# A nanobody against a DUF4440 domain protein, mutation by mutation

The starting design was a 114-residue nanobody set against a DUF4440 domain-containing protein from Actinomycetota. Every structure and binding effect described here was computed, and none was measured.

Target sequence: MDATAGIHEGNEKFKRAVREADSATPPSLYTRDGKILPPNADAVSGSDSIADFWESFFELGITEARPVTQEVIPMGEYALEVGEFSVFSKDDLVDRGKIMVLWKKEDGVWKMHRDTWNSSVPLPEP

Starting nanobody: QVQLVESGGGLVQAGGSLRLSCAASGSPIKYFITGWYRQAPGKQRELVAAINGAGSTNYADSVKGRFTLSRDNAKNTVYLQMNSLKPEDTAVYYCNVYVLLDYWGQGTQVTVSS

The predicted pose of the binder on its target:
Amino acid sequence: MDATAGIHEGNEKFKRAVREADSATPPSLYTRDGKILPPNADAVSGSDSIADFWESFFELGITEARPVTQEVIPMGEYALEVGEFSVFSKDDLVDRGKIMVLWKKEDGVWKMHRDTWNSSVPLPEP
Amino acid sequence: QVQLVESGGGLVQAGGSLRLSCAASGSPIKYFITGWYRQAPGKQRELVAAINGAGSTNYADSVKGRFTLSRDNAKNTVYLQMNSLKPEDTAVYYCNVYVLLDYWGQGTQVTVSS
Repeated sequence: MDATAGIHEGNEKFKRAVREADSATPPSLYTRDGKILPPNADAVSGSDSIADFWESFFELGITEARPVTQEVIPMGEYALEVGEFSVFSKDDLVDRGKIMVLWKKEDGVWKMHRDTWNSSVPLPEP
Repeated sequence: QVQLVESGGGLVQAGGSLRLSCAASGSPIKYFITGWYRQAPGKQRELVAAINGAGSTNYADSVKGRFTLSRDNAKNTVYLQMNSLKPEDTAVYYCNVYVLLDYWGQGTQVTVSS
């Protein structure tokens, strides 16, 4: 499966996990040594910590995530995805921004190896 | 859904100390920016101190060196240690967890008498 198709399948699985508040599946969408690189926090690695991270987001009330891939640069066993995201609590848009995700083909499956994003929404003024 | 409960406010003489607590439930707060704001009568709410998911802290200039913010992830609680209190610190203090949705507690009154 080429990188673009593999990334699409991975993103669809992640979108479904968010809609279902399923924190158990997301770790399998990352490589064995995959990391989440979130804004304003330390990197998150390991299956239990990755599940805990996404569970915390679902518990905040997030019900939908919409990644939109804009660019895929294949590099053999790796591929770089650049794009945008939006995040919803029910029908309310609560965040939007940019993604840059390094994907890696692991055991024939494209998985997130380094998952990072940056919000485009300003923090509230004090 | 996150719920925040502030405690530890009260009346104290100038120069004294108080420790505020904000206990969170409904979601772990360790990945999110959490902090304290205050609002004195007739004034706008202002940031006092914030701690992010990496443990980095930021303080308003008016409280630097006197207030210390810390987080206990096991108890899902943030603490504001307030030393060398001044009458100008009199306000309602609010805990906030800010990420994608603003979550606020009900507030705890701190009154510093001269």

Positions are numbered sequentially along each chain, without an antibody numbering scheme. The nanobody's CDR1 lay along a target helix, where Y31 hydrogen-bonded to the target's D52 and rested against its F53, S56 and nearby V44. Beside it, the binder's F32 covered the target's S56, F57 and L60. CDR2 met the target loop carrying N40 and A41. CDR3 reached the target's L60, I62 and strand residues V94 and D95, as well as L123 and P124 in its tail.

Each mutant was built from, and compared with, the best design so far, called the reference.

## CDR2 and the tip of CDR3

The first mutant combined N to D at position 52 with L to R at position 101, and the predicted effect on binding was strongly detrimental. The binder's N52 had rested on the target's N40, and L101 on its V94. Both neutral side chains became charged, and the complex could no longer be placed reliably, leaving the blame unassigned.

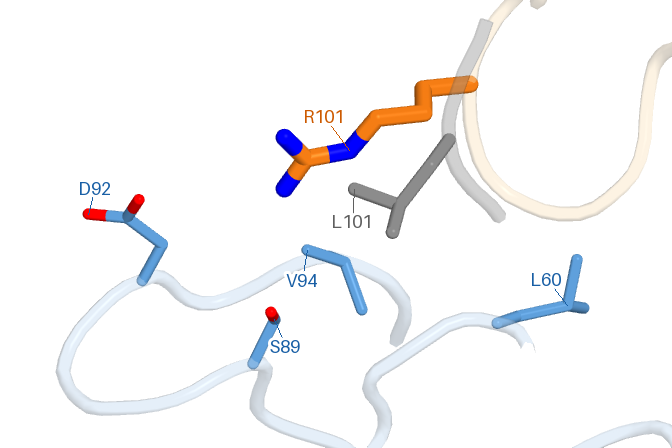
L to R at position 101 near the target's L60, S89, D92 and V94, with the old side chain gray, the new one orange and target residues blue. Here and below, any dashes link polar atoms that lie close in one sampled model; the text follows the consensus of the predictions, so the two can differ.

With S to T at position 56 and L to R at position 101, predicted affinity fell. The binder's residue 56, in CDR2, made no consistent contact in either form. R101 still lay against the target's V94, and V99 gained contact with its F57. A charged side chain may have suited valine less well than leucine did, though the mutations were not separated.

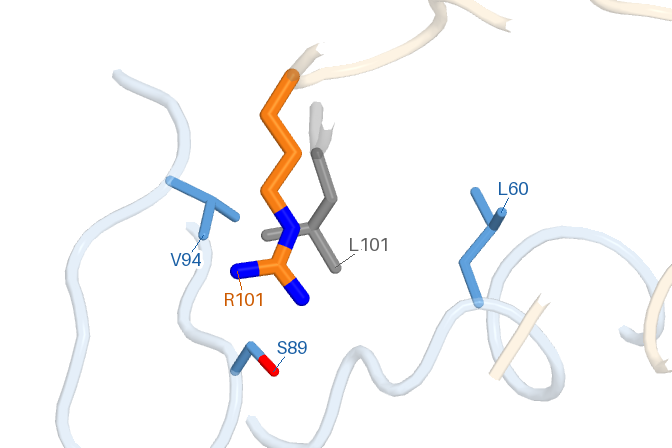
L to R at position 101, with the target's L60, S89 and V94.

The binder with N to D at position 52 and L to G at position 100 was expected to bind far less avidly than the reference. Besides putting a charge next to the target's N40, this removed a side chain that had touched its F57, I62, V94 and D95. No dependable pose emerged.

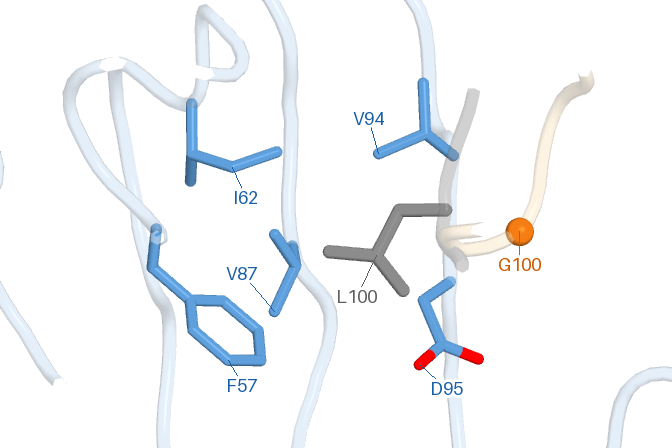
L to G at position 100, overlaid on the earlier pose with the target's F57, I62, V87, V94 and D95.

In silico, Y to P at position 98 together with L to G at position 100 raised affinity. P98 gave up the tyrosine's contacts with the target's L123 and P124, and G100 only grazed its L60, I62 and V94. The binder's L101 moved from the target's V94 to S89, while framework R45 picked up the target's P126.

These contacts did not readily explain the gain. Proline restricts a backbone and glycine frees it, so the pair may have reshaped CDR3 favorably. Both mutations were carried into the new reference.

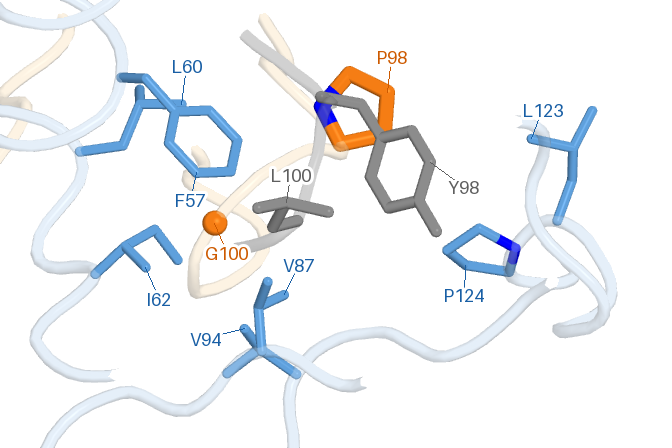
Y to P at position 98 and L to G at position 100, with the target's F57, L60, I62, V94, L123 and P124.

Relative to that reference, N to D at position 52 alone made the predicted interaction weaker. The aspartate still touched the target's N40, but contacts shifted elsewhere: the binder's V99 traded the target's L60 for P124, and L47 replaced Y37 and R45 against the target's P126. All three mutants with this aspartate had lost ground, suggesting that a neutral amide better suited this spot on an acidic target.

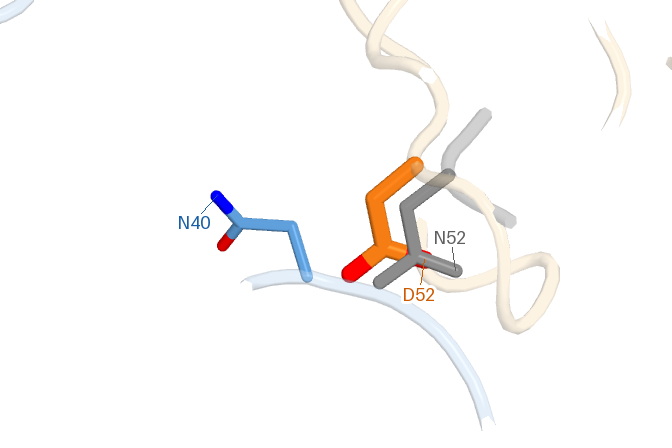
N to D at position 52, beside the target's N40.

## CDR1 on the helix, CDR3 beside it

The modelled effect of F to L at position 32 with L to F at position 101 was severely detrimental. The binder lost the ring that had covered the target's S56, F57 and L60, and gained one beside its S89. Both positions stayed hydrophobic, yet the binding mode became uncertain, hinting that shape mattered at one or both.

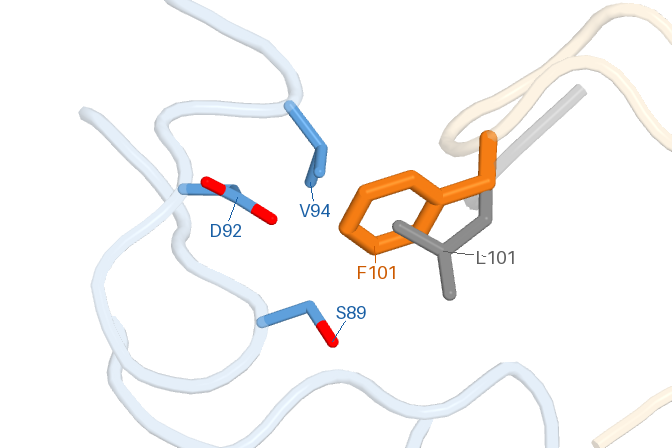
L to F at position 101, superimposed on the earlier pose with the target's S89, D92 and V94.

With Y to H at position 31, predicted affinity dropped steeply. The binder's tyrosine had fitted against the target's V44, F53 and S56 while hydrogen-bonding to its D52. The histidine mutant had no well-defined pose. Its smaller, more polar ring probably could not fill the same space and still reach the aspartate.

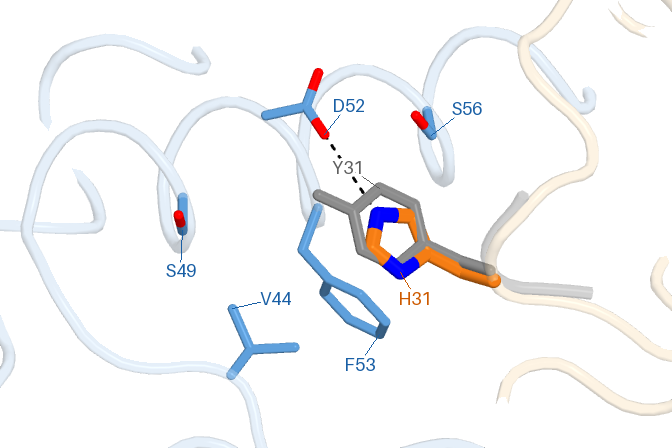
Y to H at position 31, among the target's V44, S49, D52, F53 and S56.

The binder with Y to R at position 31 and G to R at position 100 was predicted to bind much less avidly than the reference. R31 could in principle have paired with the target's D52, but lacked a ring to lay against its F53. R100 added bulk and charge near the target's hydrophobic L60, I62 and V94. No convincing complex formed in the prediction.

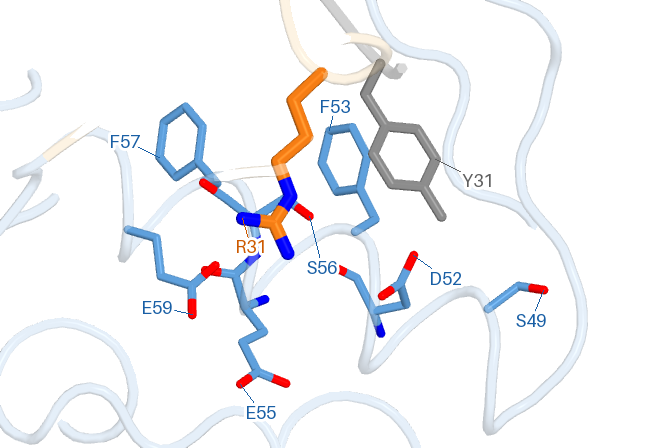
Y to R at position 31, laid onto the earlier pose with the target's D52, F53, E55, S56 and E59.

In silico, F to Q at position 32 lowered affinity sharply and left the binder's placement unresolved. A polar amide had replaced the ring lying on the target's S56, F57 and L60. As this was the only mutation, it suggested that covering this largely hydrophobic stretch of helix was central to the interface.

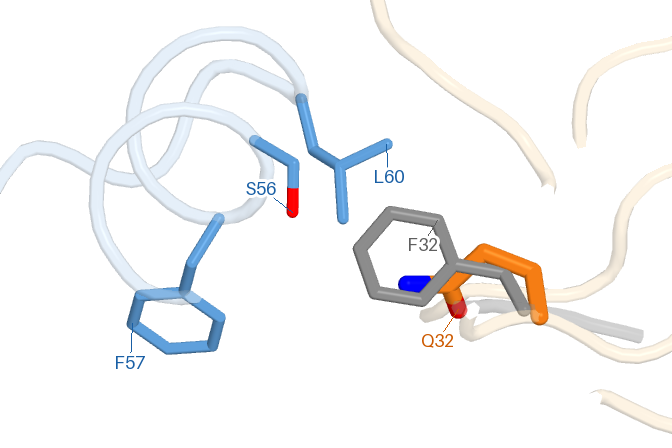
F to Q at position 32, facing the target's S56, F57 and L60.

Relative to the reference, Y to F at position 31 with L to P at position 101 made the modelled interaction far weaker. F31 kept the tyrosine's packing against the target's V44, D52, F53 and S56, but had no hydroxyl to bond with the aspartate. P101 still touched the target's S89. The missing hydrogen bond was a plausible cause, as was a proline constraining CDR3.

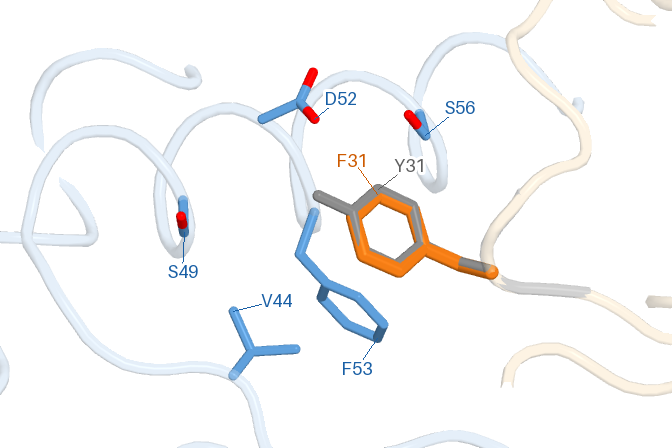
Y to F at position 31, with the target's V44, S49, D52, F53 and S56.

The predicted effect of S to E at position 27 with F to D at position 32 was highly unfavorable. The binder's S27 had hydrogen-bonded to the backbone of the target's S56 and touched its E59. The mutant, which found no settled pose, brought two negative charges to an already acidic helix and removed the ring from the target's F57 and L60.

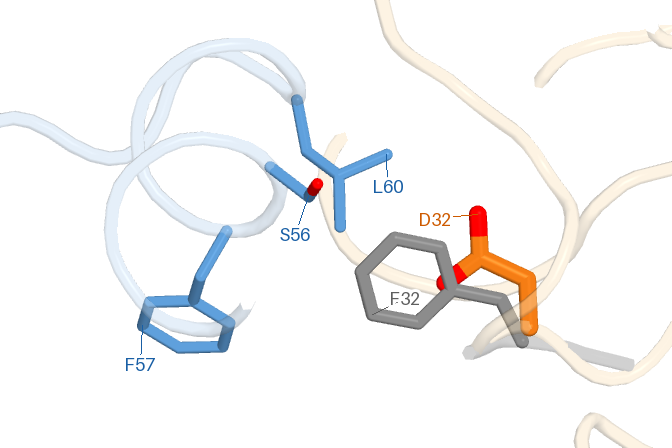
F to D at position 32, overlaid on the earlier pose with the target's S56, F57 and L60.

With I to L at position 33 and G to R at position 100, computed affinity fell a long way. The binder's I33 had rested on the target's N40, whereas L33 only brushed its L123. R100 reached the target's V94, and the binder's Q1 lost a backbone hydrogen bond to the target's E59. The arginine's added contact evidently did not offset whatever the pair had disturbed.

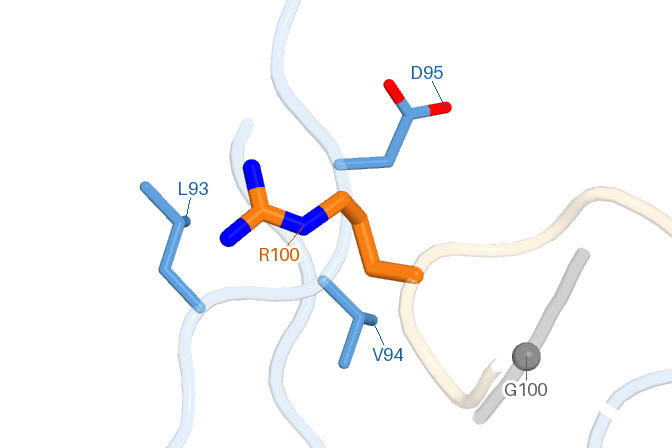
G to R at position 100 near the target's L93, V94 and D95, with the old binder laid onto the new pose.

The binder with L to S at position 101 was expected to bind far less avidly than the reference, and its pose was unreliable. The leucine's only steady partner had been the target's S89, too little to explain so large a loss. Its hydrophobic bulk may have helped hold CDR3 in shape.

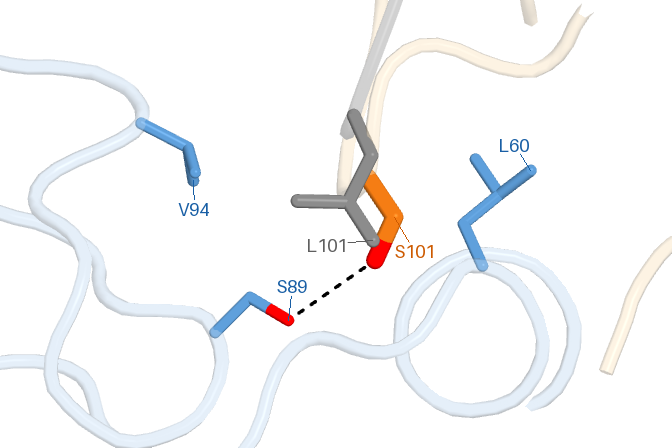
L to S at position 101, near the target's L60, S89 and V94.

In silico, F to Y at position 32 with Y to H at position 103 greatly lowered affinity, and no clear docking arrangement remained. The first mutation added a hydroxyl to the ring against the target's F57 and L60. The second shortened a CDR3 side chain that had hydrogen-bonded to the backbone of that same L60. Either could have upset the fit.

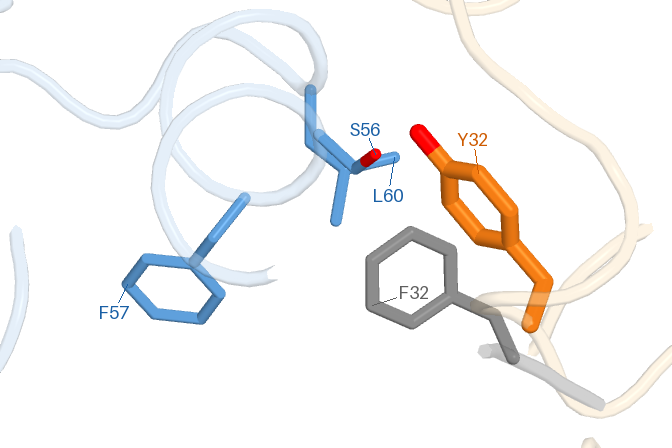
F to Y at position 32, superimposed on the earlier pose with the target's S56, F57 and L60.

## The edges of CDR1 and the neighboring loops

Relative to the reference, S to Y at position 27 with G to I at position 100 weakened the predicted interaction. Y27 lay on the target's L60, giving up serine's contacts with its S56 and E59. I100 packed against the target's F57 and I62, and L101 regained its V94. However, the binder's Q1, Y37 and V99 lost their holds on the target's E59, P126 and L60, respectively. The new packing seemed to come at the expense of existing contacts.

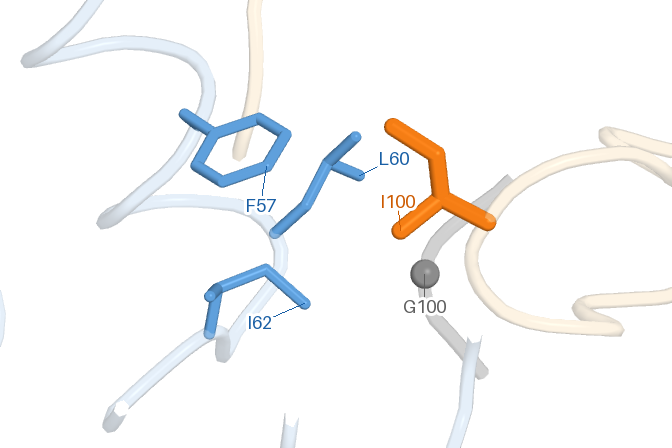
G to I at position 100, with the target's F57, L60 and I62.

The computed effect of G to K at position 26 with G to R at position 53 was strongly detrimental. The binder's G26 had skimmed the target's E59, and its G53 had made a backbone hydrogen bond with the target's N40. The mutant could not be positioned with any certainty. Positive charge might seem suited to this target, but such a close backbone approach may have left no room for arginine.

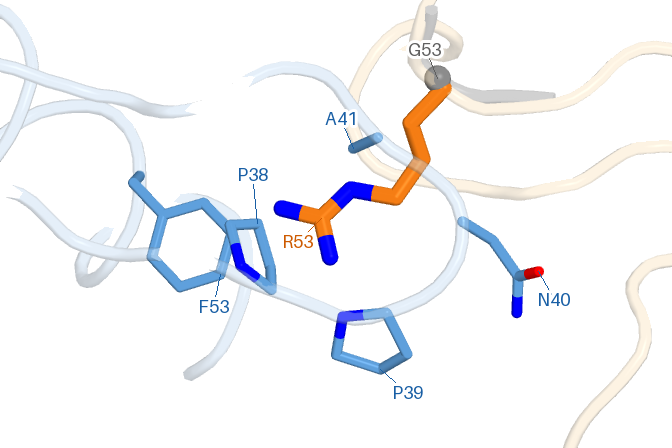
G to R at position 53, laid onto the earlier pose with the target's P38, P39, N40, A41 and F53.

With I to F at position 29 and V to Y at position 99, predicted affinity rose substantially. The binder's residue 29 had no steady target contact before or after. V99 had touched only the target's L60, whereas Y99 spread across its F57, L60, I62, V94 and D95 and hydrogen-bonded to D95. The backbone bond to the target's E59 also passed from the binder's Q1 to V2.

Y99 thus covered the patch once held by L100 and added a polar anchor. That made it the likelier source of the gain, although F29 could have helped by shaping CDR1. Both mutations entered the new reference.

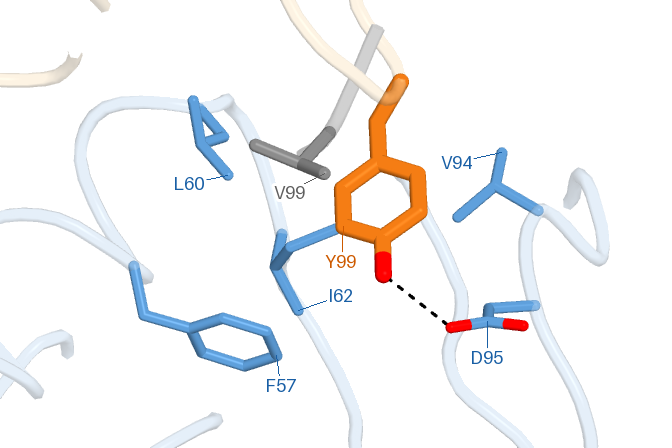
V to Y at position 99 among the target's F57, L60, I62, V94 and D95, with the old binder laid onto the new pose.

The binder with P to V at position 28 was predicted to bind more avidly than this reference. The proline had by then been making only glancing contact with the target's L60, while valine packed against both its S56 and L60. The binder's S27 exchanged backbone hydrogen bonds to the target's S56 and E59 for a bond to its D52, and Q1 left the target's G61. Releasing proline's constraint may have let CDR1 settle better on the helix. This mutant became the reference.

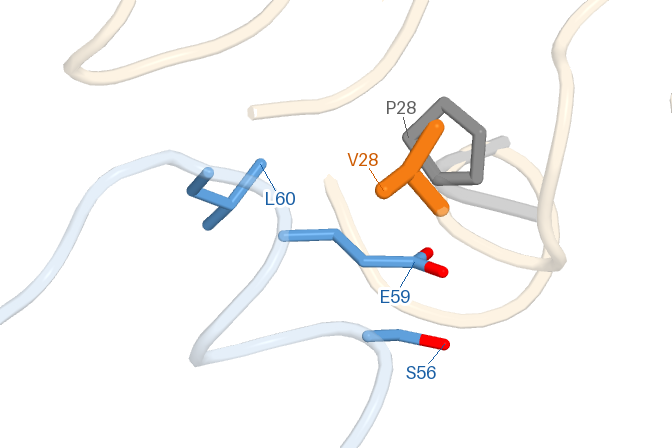
P to V at position 28, with the target's S56, E59 and L60.

In silico, Y to E at position 31 with Y to I at position 99 lowered affinity drastically, leaving no trustworthy pose. Both rings were gone, along with their hydrogen bonds to the target's D52 and D95. The glutamate would also have faced a like charge in the target's D52.

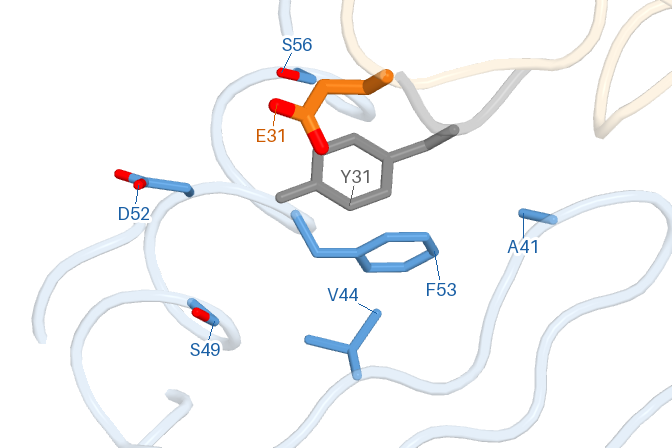
Y to E at position 31, among the target's A41, V44, S49, D52, F53 and S56.

## What this target wants

The best design was the mutant that introduced V28, which also carried F29, P98, Y99 and G100. It had a confidently modelled interface and was predicted to bind far better than the start.

Final nanobody: QVQLVESGGGLVQAGGSLRLSCAASGSVFKYFITGWYRQAPGKQRELVAAINGAGSTNYADSVKGRFTLSRDNAKNTVYLQMNSLKPEDTAVYYCNVPYGLDYWGQGTQVTVSS

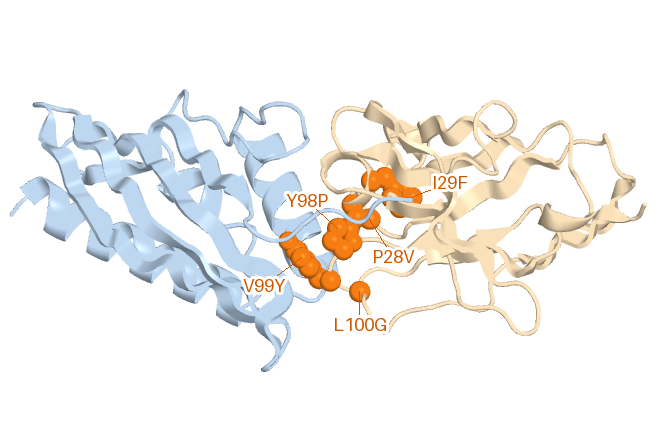
The whole final complex, with the target pale blue, the binder pale orange and side chains that differ from the start shown as orange spheres.

The predictions favored aromatic rings on the target's hydrophobic patches, with hydroxyls reaching the neighboring aspartates. The binder's Y31 lay against the target's V44 and F53 and bonded to its D52, while Y99 covered the target's L60, I62 and V94 and bonded to its D95. The binder's F32 supplied a purely hydrophobic ring for the target's F53, F57 and L60. Every mutant altering position 31 or 32 fared far worse, though only histidine at 31 and glutamine at 32 were tested alone.

Around this core, the models favored a compact hydrophobic valine at binder position 28, serine at 27, and neutral N52 and small G53 against the target's N40 loop. In CDR3 they favored P98 and G100 as a pair, with leucine retained at 101. The changes they argued against were shrinking or polarizing the core rings, putting bulk back at position 100, and adding charge at the interface: even on this acidic target, no mutant with a new arginine or lysine improved predicted binding.